Mutations in a minibinder against a bacterial molybdopterin synthase sulfur carrier subunit

The target was the bacterial molybdopterin synthase sulfur carrier subunit, with the sequence: MTTATATIRVRLFARYAELVGRAEAAVSVSLPATVDDVVRRLRDEFPGARELPERPLAAVNLRQVKLDTRVKDGDEVALLPPIAGG

The starting binder was: SRRARLEDARYRIIAVNAEASESPRLARFGEPIERVFEKISQGGDPDEILREIARLERAVLRARAQ

Co-folded model of the target and the binder:
Amino acid sequence: MTTATATIRVRLFARYAELVGRAEAAVSVSLPATVDDVVRRLRDEFPGARELPERPLAAVNLRQVKLDTRVKDGDEVALLPPIAGG
Amino acid sequence: SRRARLEDARYRIIAVNAEASESPRLARFGEPIERVFEKISQGGDPDEILREIARLERAVLRARAQ
């Protein structure tokens, strides 16, 4: 039996894009998977992603979610830095 | 493009909402943040929406710094 695999589009903003070296990435995860699994996969594929916070603010398809939220094939995960204090 | 600008606005207001949600002291920002989400969903003017977001960003940061 083939395990289902999802391709997740990851959007990275501001300093997160700088750390990873790109504003967009695609990662593959085995389902069932969570946003945590997507972030972990991102860290495995992009060395700069290891500099991301342990628990970044995340959105799936433009809605803020907790990191244990499940993802589906074709979802977009955005990782958003905190708003700046000046 | 207009669509890209509205997507950018949506991500910015998500970050504002996350900051405002960290403390009950910031609960007063919930209503104006929701209004911004609604304006984005209705396809409102991106320039007006981005200015409103910038005002909320400053207000939330000021309130949090106290």

All structures and binding outcomes here came from computational prediction, not from measurement.

The first mutant, E57N/V60A, was predicted to destabilize the complex severely. Both positions lie in the binder's third helix, where Val60 had rested against the target's Ile83 and Glu57 had just grazed it. Shortening both side chains may have left that hydrophobic loop residue poorly covered, but the mutant had no reliable binding mode in which to check this.

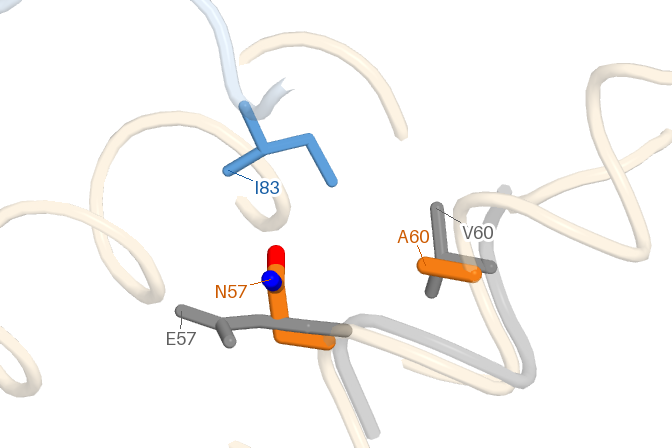
E57N/V60A overlaid on the starting pose beside target Ile83, with old side chains gray, new ones orange and target residues blue. The close-ups each come from a single predicted structure, whose polar contacts are dashed; the text goes by what most predictions agree on, which may be fewer bonds.

For I14F/L61E, the prediction was a large destabilization, with no dependable placement on the target. Ile14, in the binder's first helix, had lain against target Gln64 and Leu80, while Leu61, in the third, had met target Ile83, Ala84 and Gly85. Either a bulky ring or a charge in place of these aliphatic contacts could have been responsible.

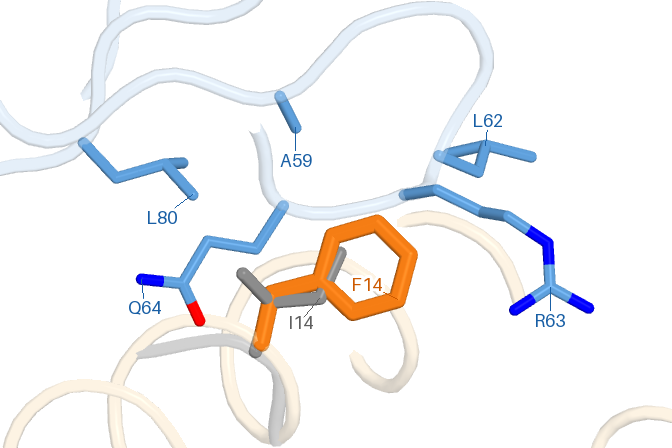
I14F overlaid on the starting pose, near target Leu62, Gln64 and Leu80.

R10I/Y11F was predicted to destabilize the complex greatly. In the first helix, Arg10 had leaned on target Leu62. Its neighbor Tyr11 had nestled among target Phe13, Leu62, Ala78 and Leu80 and hydrogen bonded to Glu76. Phenylalanine cannot make that bond, and isoleucine lacks arginine's reach, but their effects could not be separated, and the mutant's position was uncertain.

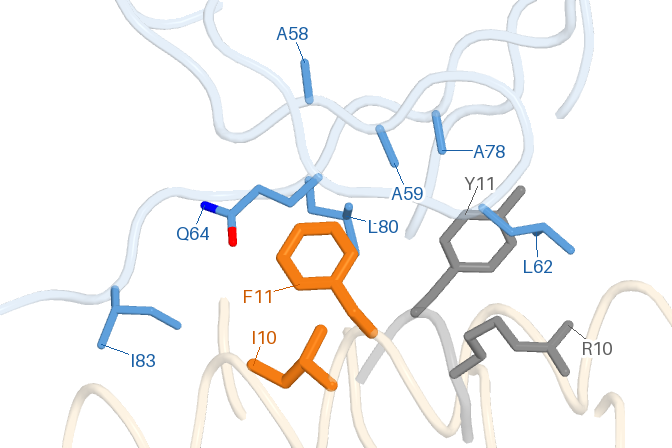
R10I/Y11F, with target Leu62, Ala78 and Leu80.

A15V was predicted to stabilize the complex and became the baseline. Ala15, in the first helix, had only brushed target Leu57, Pro81 and Ile83, whereas valine packed against Leu57, Leu80, Pro82 and Ile83. Its extra methyl groups probably filled a hydrophobic gap. The binder's Glu19 also gained contact with target Pro82 and a hydrogen bond to the Ile83 backbone, and its Glu57 settled against Ile83, although its Leu61 lost target Ala84.

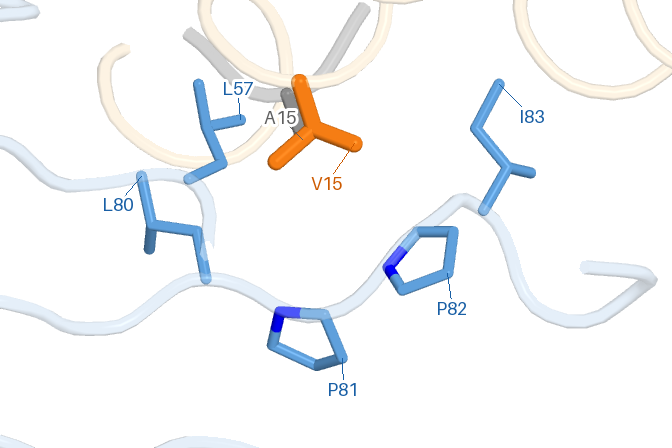
A15V, with target Leu57, Leu80, Pro81, Pro82 and Ile83.

L50F left the predicted stability essentially unchanged and was not kept. Neither leucine nor phenylalanine at this third-helix position made lasting contact with the target. A salt bridge appeared between binder Asp8 and target Arg11, without evident benefit.

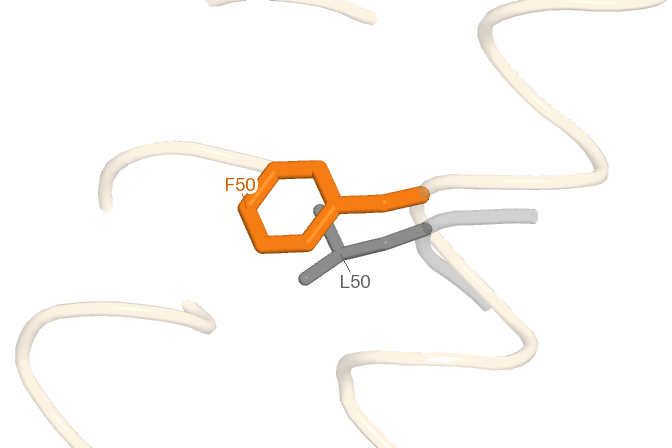
L50F, with no target residue near enough to be shown.

With V15M/E19M, the complex was predicted to be far less stable. The binder's Met15 touched target Leu80 and Pro81 but gave up valine's contacts with Leu57, Pro82 and Ile83. Met19, a turn along the helix, kept target Ile83 but lost Pro82 and the backbone hydrogen bond, and binder Val60 came off Ile83. Hydrophobic character alone was apparently insufficient along this loop.

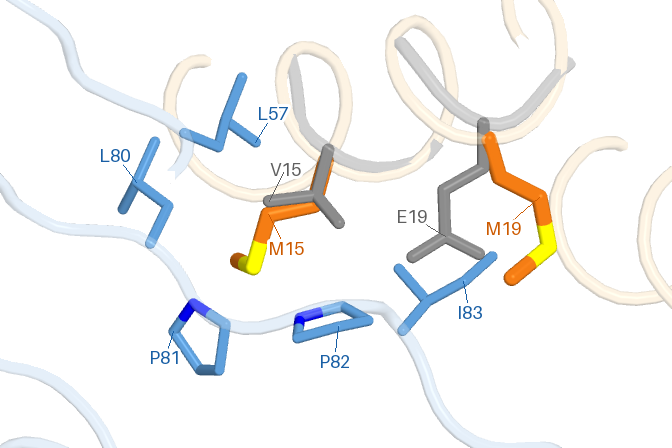
V15M/E19M, with target Leu57, Leu80, Pro81, Pro82 and Ile83.

A18M/L61A was predicted to cause a major destabilization and gave no trustworthy pose. The binder's Ala18, in the first helix, had sat against target Leu57, and its Leu61 against target Ile83 and Gly85. Methionine may have crowded the first site, or alanine may have left the second underfilled.

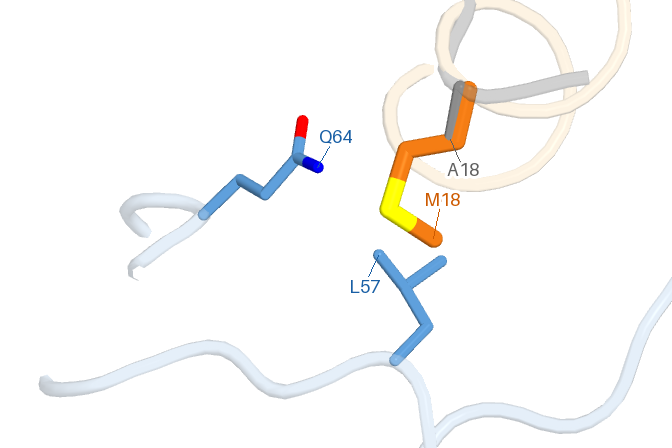
A18M overlaid on the baseline pose, near target Leu57 and Gln64.

Y11F on its own was predicted to destabilize the complex sharply, and its binding mode was unresolved. The mutation removed only the hydroxyl through which binder Tyr11 had bonded to target Glu76. This suggested that the ring's packing among target Phe13, Leu62, Ala78 and Leu80 benefited from a polar anchor.

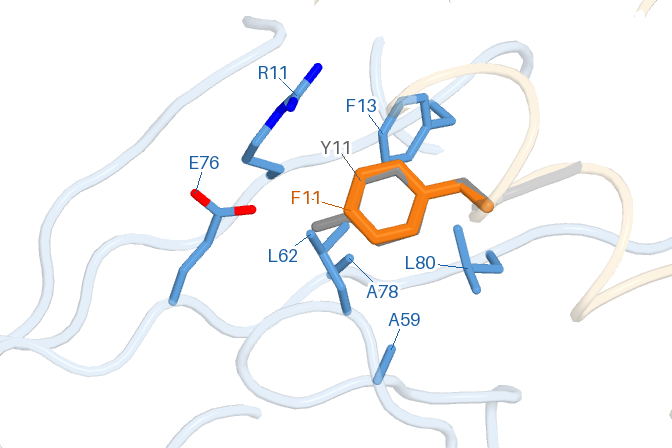
Y11F overlaid on the baseline pose, with target Phe13, Leu62, Glu76, Ala78 and Leu80.

A large predicted destabilization followed V15R/A18S. The binder's Arg15 touched target Leu80 and Ile83 and hydrogen bonded to the backbone of Pro81 and Pro82, but lacked valine's packing against Leu57 and Pro82. Ser18 stayed against target Leu57. Binder Glu19 lost target Pro82 and its bond to Ile83, and binder Glu57 also left Ile83. The new hydrogen bonds seemingly did not repay these losses, though serine may have shared the blame.

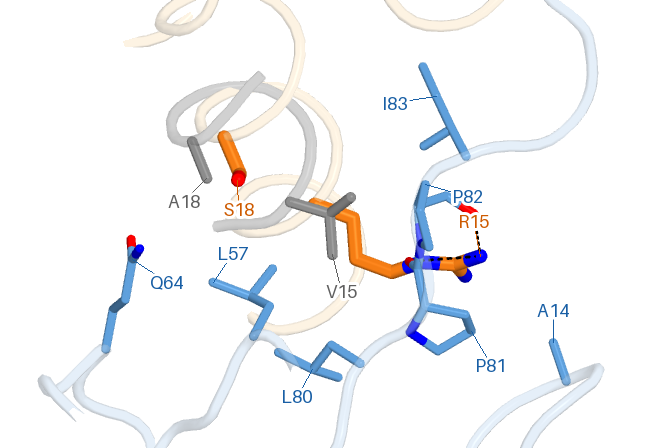
V15R/A18S, with target Leu57, Leu80, Pro81, Pro82 and Ile83.

Y11F/V15A was predicted to destabilize the complex. The binder's Phe11 kept the ring's hydrophobic contacts but lacked the bond to target Glu76. Ala15 again only skimmed the target, and binder Glu19 lost its Pro82 contact and backbone bond. A salt bridge from binder Glu7 to target Arg11 and renewed contact between binder Leu61 and target Ala84 did not compensate. The contacts did not explain why this pair fared less badly than Y11F alone.

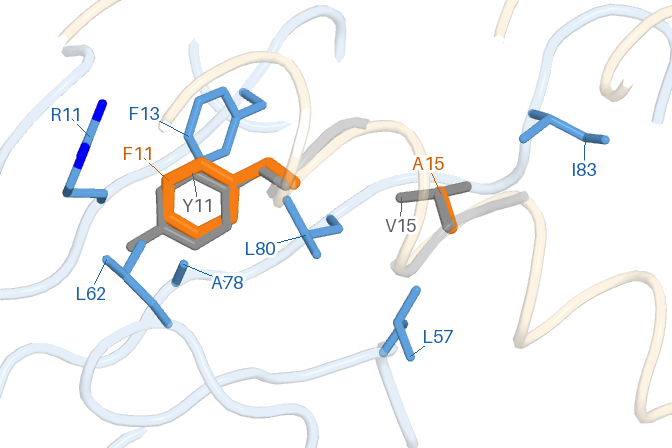
Y11F/V15A, with target Phe13, Leu57, Leu62, Leu80 and Ile83.

Y11V/L61F was predicted to leave the complex much less stable, with no convincing docked arrangement. Valine at binder position 11 offered neither the ring that had met target Phe13 nor the hydroxyl for Glu76. Phenylalanine at position 61 may also have fitted poorly where leucine had met target Ile83 and Gly85.

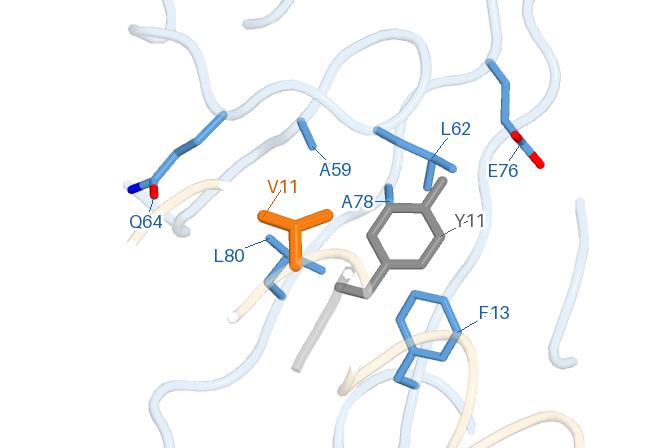
Y11V, with target Phe13, Leu62, Glu76, Ala78 and Leu80.

For E7D/S41D, the prediction was a more stable complex, and both mutations joined A15V in the baseline. Asp7, in the binder's first helix, lay against target Leu62 just as glutamate had. Position 41, in the second helix, had no persistent target contact before or after. The contacts therefore did not account for the gain, and neither mutation could be credited alone.

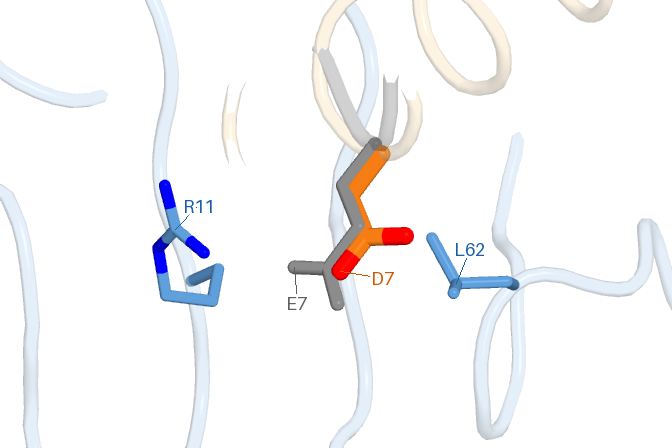
E7D, with target Arg11 and Leu62.

E19Y was predicted to destabilize the complex substantially. The binder's Tyr19 preserved both the packing against target Ile83 and the hydrogen bond to its backbone, but lost Pro82. Binder Val15 also lost that proline, and binder Val60 lost Ile83. The larger ring probably disturbed the fit of the whole loop, which retaining the hydrogen bond could not offset.

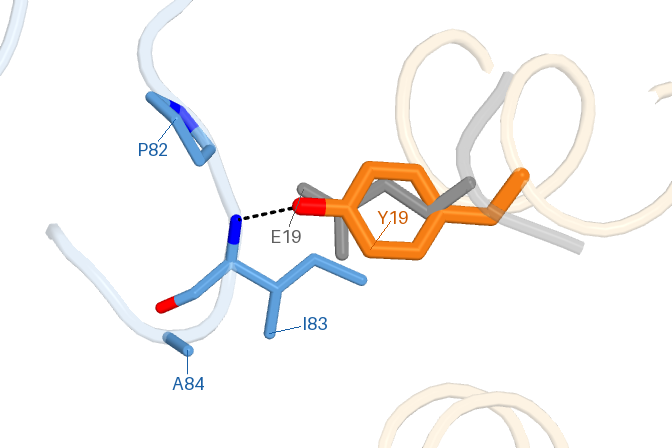
E19Y, with target Pro82, Ile83 and Ala84.

The A18H/E57M complex was predicted to be less stable than the baseline. The binder's His18 still touched target Leu57, and its Met57 still touched target Ile83, but binder Val15 and Val60 lost their respective contacts with those same residues. One or both replacements may have held the target away from the valines.

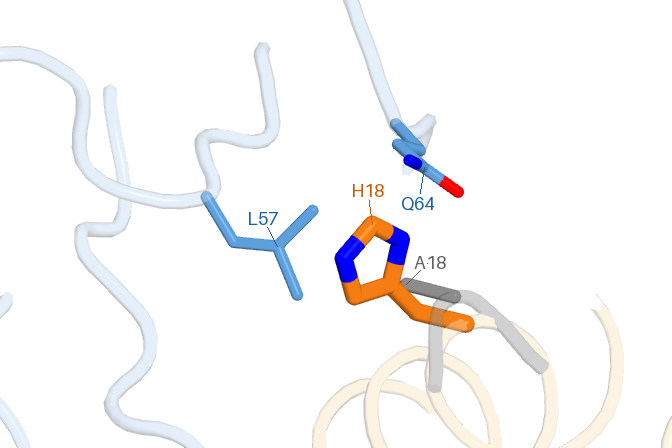
A18H, with target Leu57 and Gln64.

D7F/E57F brought a steep predicted destabilization, and the binder could not be placed with confidence. Its Asp7 had bordered target Leu62, and its Glu57 target Ile83. Although those partners are hydrophobic, large rings may have been hard to accommodate, and the pair also removed negative charge.

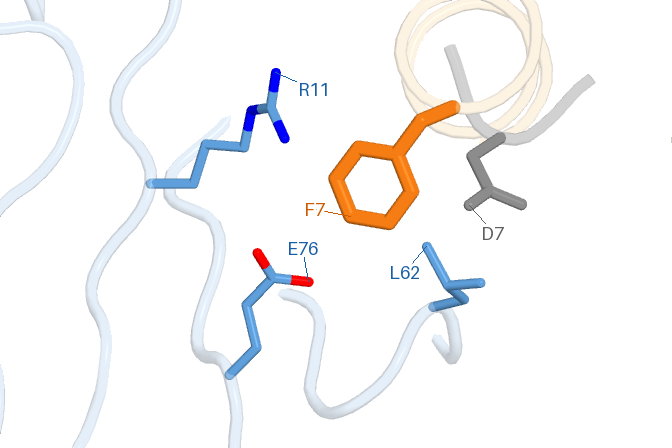
D7F, with target Arg11, Leu62 and Glu76.

R10L was predicted to destabilize the complex heavily. Leucine kept the contact that binder Arg10 had made with target Leu62, and the only loss was between binder Val60 and target Ile83. That hardly explained so large an effect, though arginine's length or charge may have helped hold the binder in position.

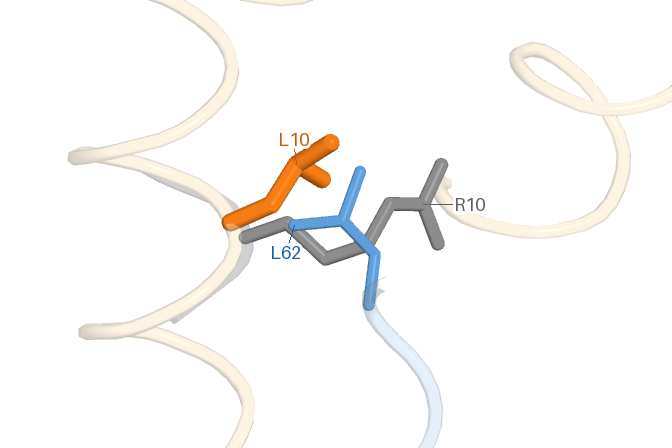
R10L, with target Leu62.

The best design was E7D/A15V/S41D, which had a confidently modelled interface and was predicted to form a far more stable complex than the starting binder. Its sequence was: SRRARLDDARYRIIVVNAEASESPRLARFGEPIERVFEKIDQGGDPDEILREIARLERAVLRARAQ

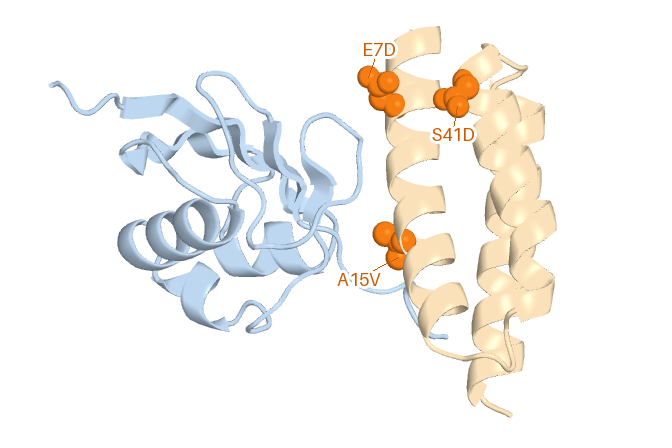
The final complex, with the target pale blue, the binder pale orange and the side chains that differ from the start shown as orange spheres.

Overall, the predictions favored a binder whose first helix covered the target's hydrophobic strand residues and adjoining loops. They preferred tyrosine at binder position 11, with its ring among target Phe13, Ala59, Leu62, Ala78 and Leu80 and its hydroxyl on Glu76. At position 15 they favored compact, branched valine against target Leu57, Leu80, Pro82 and Ile83. Glutamate was preferred to tyrosine at position 19, beside target Pro82 and the Ile83 backbone, and arginine to leucine at position 10, beside target Leu62.

The binder's Ile14 and Ala18 extended that face, while its Glu57, Val60 and Leu61 enclosed target Ile83 from the third helix. These were changed only in pairs, so their individual requirements remained less certain, as did those of the jointly favorable Asp7 and Asp41. The predictions argued against removing the binder's Tyr11 hydroxyl, trimming its aliphatic cover over target Ile83, or adding long or aromatic side chains where smaller ones already fitted.